Target, a bacterial Pleckstrin homology domain-containing protein: MFKGIKIVGLVEETVGKNEERYGFLIQDNETVQLEYKTIRDMLILTNKRLISIDIQGLRGKKAEFFCLPYSKITAFAVETAGTFDLDAEFKIWASGLGELEYQFLKGTDVKKIATLLSSDL

Starting antibody Fv: VH: QVQLVQSGAEVKKPGASVKVSCKAFGYTFTEGTIHWVRQAPGQGLEWVGWISPNSGGTNYAQKFQGRVTMTRDTSISTAYMELSRLRSDDTAVYYCARRQPGLFVLDIWGQGTMVTVSS VL: DIQMTQSPSSVSASVGDRVTIACRASESIVDFLNWYQQRPGKAPQLLIYAADALESGVPSRFSGSGSGTDFTLTINSLQPEDFATYYCQQDLDTVRTFGGGTKLEIK

The predicted pose of the binder on its target:
């Protein structure tokens, strides 16, 4: 059973800065739109899907690459930090997968994510 | 076998440029990054930068920004590093190294290319 | 940039000895720490990745430990081929940095 995903401490990066960690997954007609990183993990949003990279399992040579096409997202929610800006958390639900949770450092403009996820339906 | 083979030694004068090549064998060249690391005589290792053979994207150490250009030719599985406005303290062995997909480490190194900058 | 500090800069030891080399990062790199061995006149070779995982073909007398900012490489029962220079390197930041090296010399 899929246990869900929770990644905490995401910081926005310049798109492509960490390409060496995810670039082999990107297809010819796929463009990275947003790039976020913790110390170890990553969240990449392309024009087609969400990619989460979770470096767990066997030490140093094992990472989990989770791909969720936007067409498979059932819902998402964004929690604000109590200001006019969205900068704390978003949650995503997909059929059969339960909840995926991504938390960002204070000051991160998560409106970009909400806009990207809202645009395809 | 997986290996990286570099071009031969170069002797240059100050102010010139040098271009070192790194040809990949035995793996899919476009699915990993190529890193460049140099070592001055009697000194430690110094990271120069990397290039993605897939995208051509690069990342350079700040010290070399504006003087280094990394390129590649995917049709011959070859990466290049060009260093301009050479100074005597650029005298070093220049290594290329592979970082393959799904790994977080430089596991295969070229033999090194000695670049000597002297008047 | 993340600065990497190795100590000692050199060490003299005899065949059969146990040697420990230290590496410190200026900020946490979790376990994104690699160790390389460089024999005179040769390219560096990967020994250890992810702080403590041995690369294929590396003898078990080599071990790594640590996380965060403080790391060690230990060589048990030194062999003649182990007299070389050892470098740590952080792999957390896309901008890579190496330690200054530790030269292991025969006493």
């Amino acid at each position: 059973m899929f246990k869900g995903i929770k990644i905490v401490g995401l910081v926005e990066e310049t798109v492509g800065k960490n390409e060496e960690r995810y670039g082999f997954l990107i297809q010819d007609n796929e463009t990275v739109q947003l790039e976020y990183k913790t110390i170890r993990d990553m969240l990449i949003l392309t024009n087609k899907r969400l990619i989460s990279i979770d470096i767990q399992g066997l030490r140093g040579k094992k990472a989990e690459f989770f791909c969720l096409p936007y067409s498979k997202i059932t819902a998402f929610a964004v929690e604000t930090a109590g200001t006019f800006d969205l900068d704390a958390e978003f949650k995503i639900w997909a059929s059969g997968l339960g909840e995926l949770e991504y938390q960002f450092l204070k000051g991160t403009d998560v409106k970009k994510i909400a806009t990207l996820l809202s645009s395809d339906l | 076998q997986v290996q990286l083979v570099q071009s031969g030694a170069e002797v240059k004068k100050p102010g010139a440029s040098v271009k070192v090549s790194c040809k990949a064998f035995g793996y899919t060249f476009t699915e990993g990054t190529i890193h460049w690391v140099r070592q001055a005589p009697g000194q430690g290792l110094e990271w120069v930068g990397w290039i993605s053979p897939n995208s051509g994207g690069t990342n350079y150490a700040q010290k070399f920004q504006g003087r280094v250009t990394m390129t590649r030719d995917t049709s011959i599985s070859t990466a290049y590093m060009e260093l301009s406005r050479l100074r005597s303290d650029d005298t070093a062995v220049y290594y290329c190294a592979r970082r393959q997909p799904g790994l977080f480490v430089l596991d295969i190194w070229g033999q090194g290319t000695m670049v000597t900058v002297s008047s | 940039d993340i600065q990497m500090t190795q100590s000692p800069s050199s060490v003299s030891a005899s065949v059969g000895d146990r040697v420990t080399i230290a590496c410190r990062a200026s900020e946490s790199i979790v376990d994104f720490l690699n160790w390389y061995q460089q024999r005179p006149g040769k390219a560096p070779q990967l020994l250890i990745y992810a702080a403590d995982a041995l690369e294929s073909g590396v003898p078990s007398r080599f071990s790594g430990s640590g996380s965060g900012t403080d790391f060690t490489l230990t060589i048990n029962s030194l062999q003649p081929e182990d007299f070389a220079t050892y470098y740590c390197q952080q792999d957390l930041d896309t901008v890579r940095t190496f330690g200054g090296g530790t030269k292991l010399e025969i006493k």

The site combines a helical stretch, carrying Glu19, Glu20, Arg21 and Phe24, with a patch of hydrophobic (Ile39, Ile55, Leu58) and basic (Arg40, Arg59, Lys61) residues. Antibody residues are marked HC (heavy chain) or LC (light chain) and numbered sequentially along each chain; unmarked residues belong to the target. All structures and binding effects are computed rather than measured.

HC Arg99Gln, in CDR-H3, is predicted to strengthen binding over the starting design. The arginine forms a salt bridge with target Glu20 but lies near the positive Arg21. Glutamine stays against Glu20 and hydrogen-bonds to its backbone, so relief of repulsion may outweigh the lost bridge here. The substitution is carried forward.

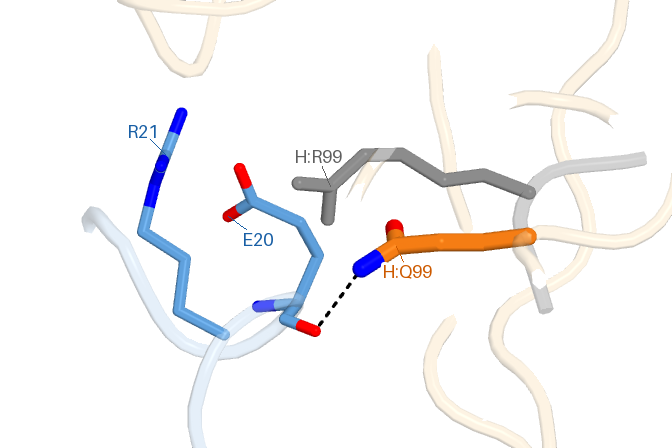
HC Arg99Gln beside Glu20 and Arg21, with the old side chain gray, the new one orange and target residues blue. These views use one predicted model apiece and draw its polar contacts as dashes; the text follows the consensus of the predictions, so the two can differ.

With HC Ser55Arg/LC Tyr49Ser, predicted binding is essentially unchanged, and neither substitution is kept. In CDR-H2, arginine trades serine's hydrogen bond to Glu19 for packing against Glu19 and Ile26 and bonds to the backbone of Gln27 and Glu30. The LC framework position loses a marginal contact with Lys61.

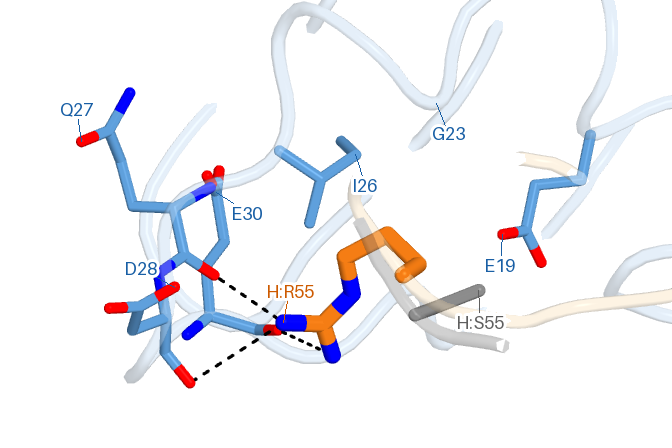
HC Ser55Arg with target Glu19, Ile26, Gln27 and Glu30.

Computed binding goes down with HC Glu31Val/LC Thr94His. In CDR-L3, LC Thr94 fits against Lys17 and Asn18 and hydrogen-bonds to Glu20 and the Lys17 backbone; histidine retains only the packing against Lys17. HC residue 31 grazes Phe24 either way, making the lost threonine bonds the likelier cause.

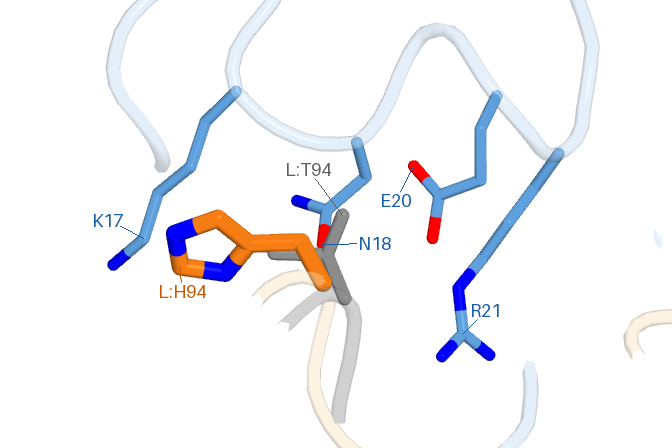
LC Thr94His with target Lys17, Asn18, Glu20 and Arg21.

LC Asp31Trp/Ala50Asp is predicted to weaken binding. Tryptophan in CDR-L1 reaches the hydrophobic Ile55 and Leu58 but gives up a salt bridge to Lys61, and aspartate in CDR-L2 loses most of alanine's contact with that lysine. The added hydrophobic contact apparently does not compensate.

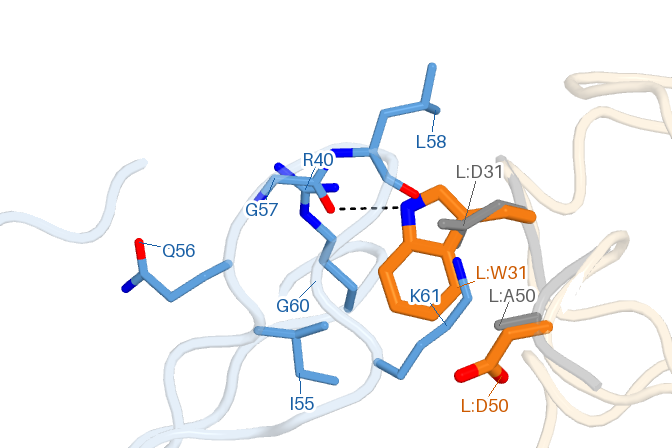
LC Asp31Trp/Ala50Asp with target Ile55, Leu58 and Lys61.

For HC Gly102His/HC Phe104Asn/LC Arg96Ser, predicted binding is sharply reduced, and the complex cannot be modelled reliably. The variant removes both the aromatic ring lying against Arg21 and Ile55 and a salt bridge to Glu20, while adding bulk near Ala63 and Phe65. Any of these could contribute.

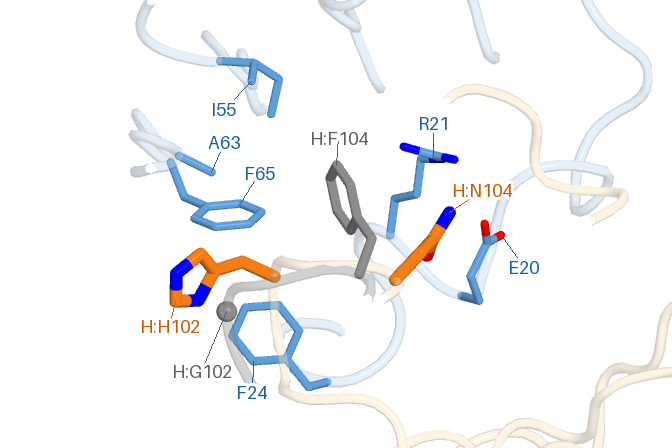
HC Gly102His/Phe104Asn laid onto the earlier design's pose, with target Arg21, Ile55, Ala63 and Phe65.

HC Leu103Arg leaves computed binding about level. The CDR-H3 leucine only brushes Lys61, whereas arginine hydrogen-bonds to its backbone, and LC Asp31 gains a bond to the Gly60 backbone. These contacts bring no evident net benefit, and the best design so far still carries only HC Arg99Gln.

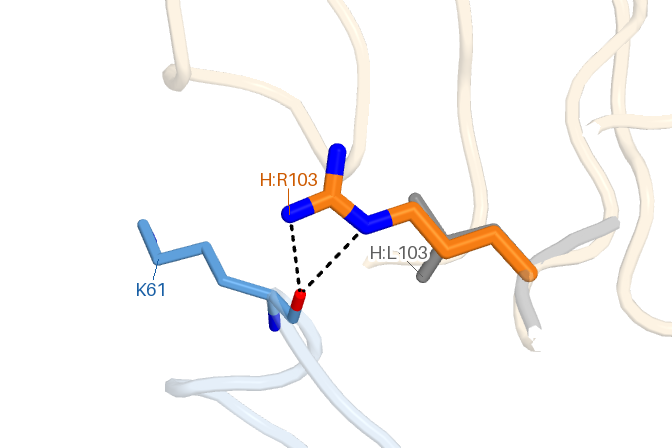
HC Leu103Arg with target Lys61.

LC Thr94Arg is predicted to weaken binding greatly, leaving no dependable bound arrangement. A long, charged side chain probably cannot fit where threonine nestles against Lys17 and Asn18 and bonds to Glu20. Together with the histidine variant, this suggests that a small polar residue is needed, despite the nearby negative charge.

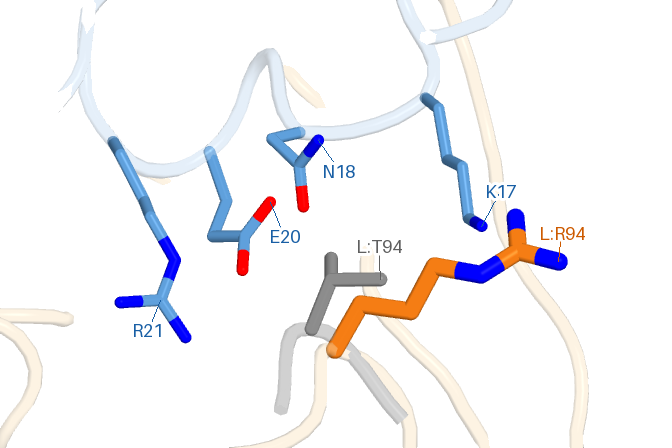
LC Thr94Arg with target Lys17, Asn18, Glu20 and Arg21.

Computed binding goes down steeply with HC Ser52Thr/LC Leu92Phe/LC Arg96Tyr, and the antibody's placement becomes uncertain. Beforehand, HC Ser52 bonds to Glu19, LC Leu92 rests against Ile39, and LC Arg96 pairs with Glu20. Losing that charge pair is a plausible cause, although added bulk at the other positions may also matter.

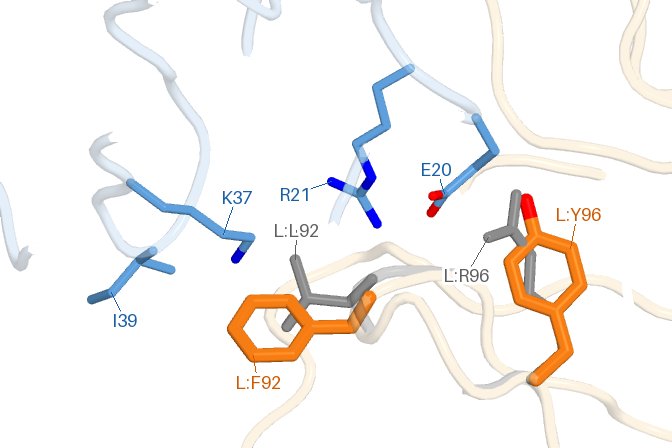
LC Leu92Phe/Arg96Tyr with target Glu20, Arg21, Lys37 and Ile39.

HC Gln99Asn/LC Asp31Val/LC Thr94His greatly reduces predicted binding and yields no trustworthy structure. The shorter asparagine may fail to reach the Glu20 backbone, valine cannot form a salt bridge with Lys61, and histidine again replaces the hydrogen-bonding threonine. Their separate effects are unresolved.

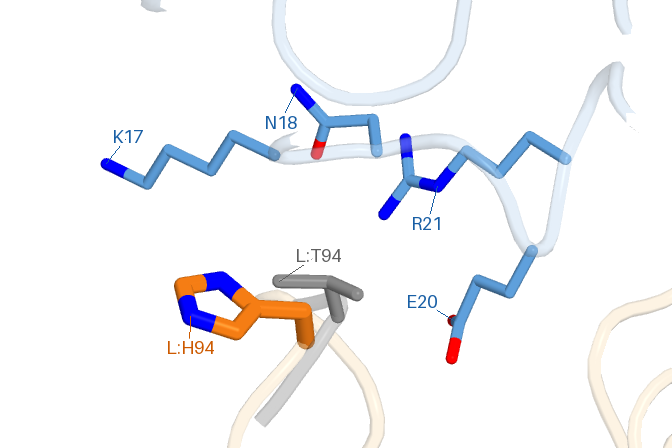
LC Thr94His in this variant, with target Lys17, Asn18 and Glu20.

With HC Asn59Asp/LC Asp31Arg/LC Leu92Ile, predicted binding is much reduced, and the new contacts cannot be assigned. Aspartate lacks the amide that probably supplies the bond from HC Asn59 to the Lys17 backbone. Arginine reverses the charge facing Lys61, and isoleucine reshapes the side chain next to Ile39. Each may play a part.

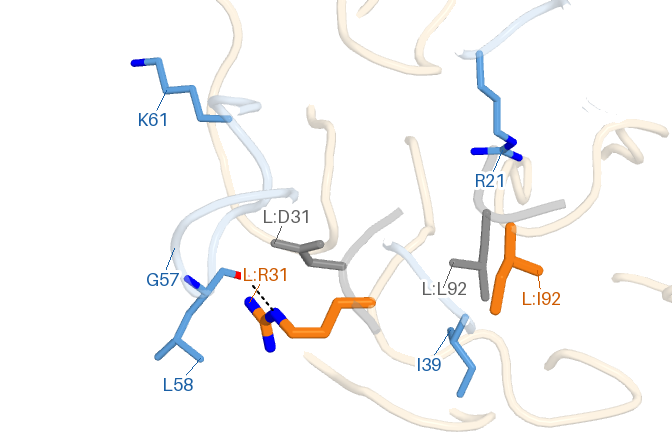
LC Leu92Ile/Asp31Arg with target Arg21, Ile39, Leu58 and Lys61.

Computed binding goes up with HC Ser52Val/Gln99Arg. Valine gives up serine's hydrogen bond to Glu19 but lies against both Glu19 and Gly23, where the absence of a side chain lets a nonpolar group approach the helix. The restored arginine regains its Glu20 salt bridge, keeps the backbone bond and now packs alongside Arg21. HC Thr33 and HC His35 also gain bonds to Glu20, although some LC contacts with Ile55 and Lys61 lapse. Since glutamine does better alongside HC Ser52, the preference at HC position 99 may depend on its surroundings, or valine may supply the gain. This becomes the best design so far.

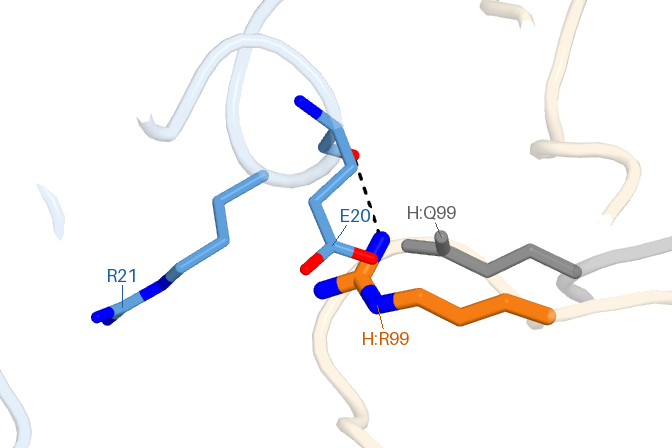
HC Gln99Arg with target Glu20 and Arg21.

HC Phe29Ile/Arg99Gln/Leu103Ile has little effect on predicted binding and is not adopted. HC residue 29 makes no lasting target contact, and HC residue 103 shifts from Lys61 to Lys62. Glutamine forfeits the Glu20 salt bridge, perhaps offset by new CDR-L3 hydrogen bonds to Arg21 and Lys17.

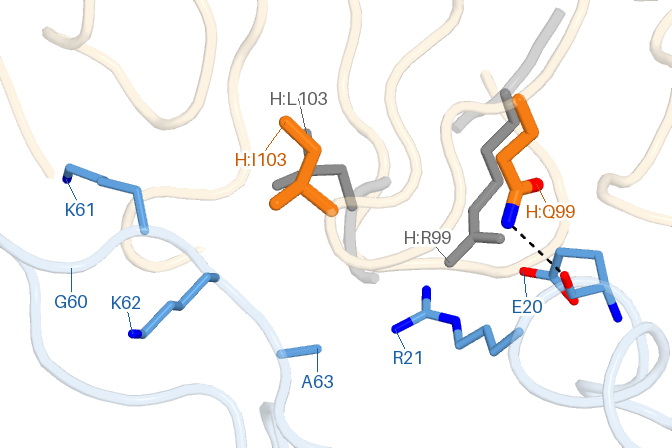
HC Arg99Gln/Leu103Ile with target Glu20, Arg21, Lys61 and Lys62.

HC Val52Arg/LC Tyr49Asp/LC Ala53Tyr is predicted to weaken binding severely. Arginine keeps valine's contacts and bonds to the Gly23 backbone, but HC Asn54 loses its bonds to the backbone of Gly23 and Phe24, and HC Thr33 its bond to Glu20, suggesting crowding. Aspartate largely loses tyrosine's packing against Lys61, while LC residue 53 touches Arg59 in either form.

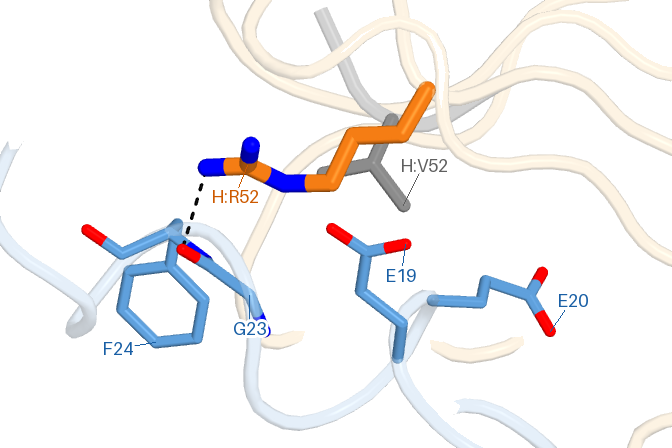
HC Val52Arg with target Glu19, Glu20, Gly23 and Phe24.

With HC Ser55Thr/Leu103Arg/Val105Glu, predicted binding is improved. Threonine preserves the hydrogen bond to Glu19 and, with its extra methyl group, also meets Gly23 and Ile26. Arginine lies along Lys61 as leucine does, and glutamate brings a complementary charge to the edge of that lysine. HC Leu103Arg alone is neutral in an earlier background, which hints at the other two substitutions without isolating either. All three are carried forward.

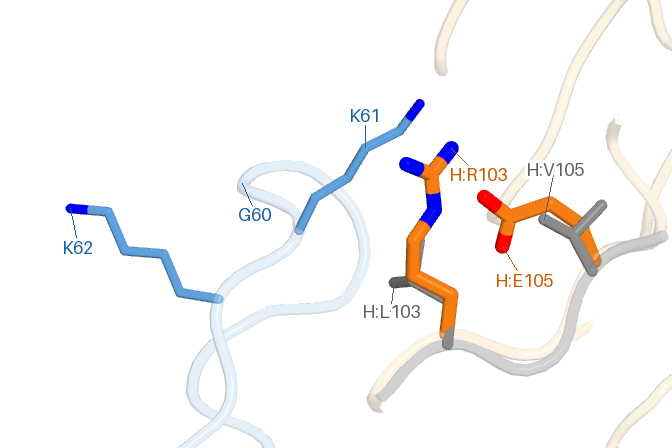
HC Leu103Arg/Val105Glu with target Gly60, Lys61 and Lys62.

Computed binding holds roughly steady with HC Thr30Ala/LC Tyr49Asn, and the pair is not kept. HC residue 30 remains at the fringe of Phe24. LC Tyr49 lies against Arg59 and Lys61 and bonds to the Arg59 backbone, all of which asparagine loses. The contacts do not explain why this costs so little.

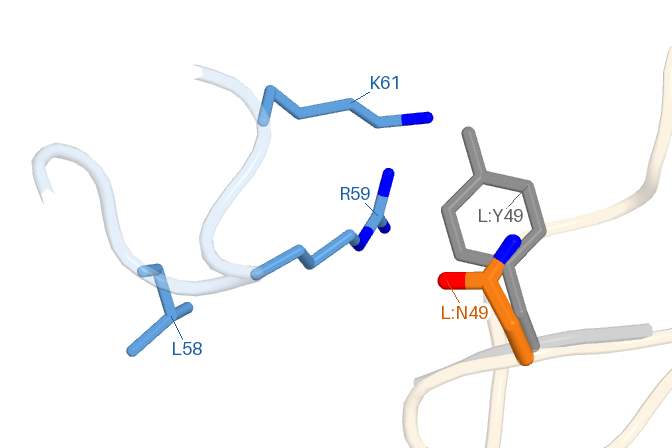
LC Tyr49Asn with target Leu58, Arg59 and Lys61.

For HC Thr33Gln/LC Arg96Ser, predicted binding is greatly reduced. Glutamine in CDR-H1 still touches Glu20, but serine cannot replace the salt bridge to it. The antibody shifts, losing the bonds from LC Thr94 to Glu20 and from HC Asn59 to Lys17. Every variant lacking LC Arg96 fares very poorly, suggesting an anchoring role, although none changes it alone.

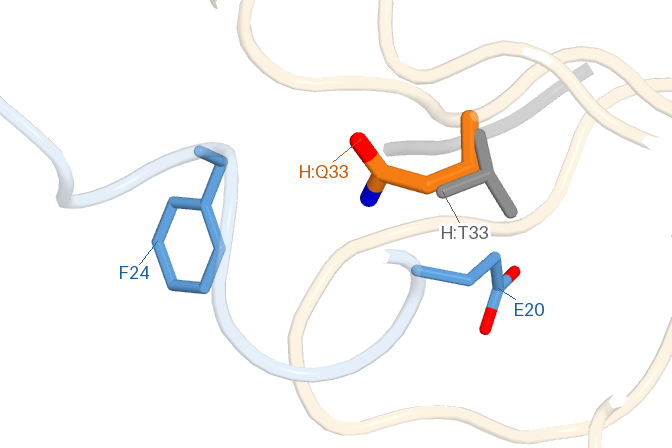
HC Thr33Gln with target Glu20 and Phe24.

HC Arg99Tyr/Pro101Met/Phe104Ala lowers computed binding. Tyrosine contacts Glu20 without pairing with its charge, and methionine takes proline's place against Phe24. Alanine is too short to cover Arg21, Ile55 and Leu58 as phenylalanine does. Because uncharged glutamine is tolerated at HC position 99, the missing phenylalanine ring is a likely contributor.

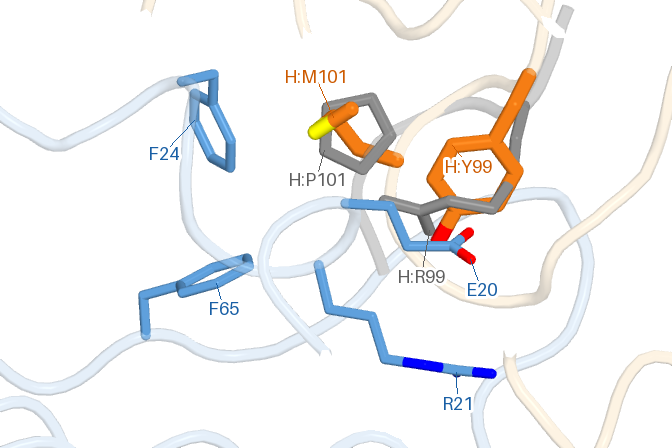
HC Pro101Met/Arg99Tyr with target Glu20, Arg21, Phe24 and Phe65.

The best design overall carries HC Ser52Val/Ser55Thr/Leu103Arg/Val105Glu, with the original HC Arg99 and an unaltered LC. Its predicted binding is greatly improved over the start, and its interface is modelled with confidence.

Final antibody Fv: VH: QVQLVQSGAEVKKPGASVKVSCKAFGYTFTEGTIHWVRQAPGQGLEWVGWIVPNTGGTNYAQKFQGRVTMTRDTSISTAYMELSRLRSDDTAVYYCARRQPGRFELDIWGQGTMVTVSS VL: DIQMTQSPSSVSASVGDRVTIACRASESIVDFLNWYQQRPGKAPQLLIYAADALESGVPSRFSGSGSGTDFTLTINSLQPEDFATYYCQQDLDTVRTFGGGTKLEIK

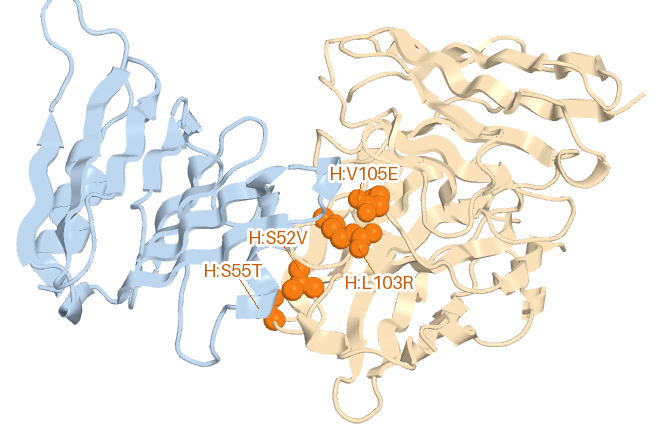
The final complex, with the target pale blue, the antibody pale orange and side chains that differ from the start as orange spheres.

The predictions favor a binder that surrounds target Glu20 with polar partners: a salt bridge from LC Arg96, a small hydroxyl-bearing residue at LC position 94, and support from HC His35 and either arginine or glutamine at HC position 99. Along Glu19, Gly23 and Ile26, they favor compact branched residues, valine at HC position 52 and threonine at HC position 55, with HC Asn54 free to bond to the target backbone. The hydrophobic patch at Ile55 and Leu58 appears to suit the aromatic HC Phe104, while Arg59 and Lys61 are met by the acidic LC Asp31, LC Asp52 and LC Glu55.

The predictions disfavor large side chains at LC position 94. On the less direct evidence of combined substitutions, they also disfavor arginine at HC position 52 and the removal of LC Arg96, LC Asp31 or HC Phe104. HC position 103 and LC position 49 are more permissive. Overall, modest additions of packing that preserve the network around Glu20 fare better than bulky replacements that displace existing polar contacts.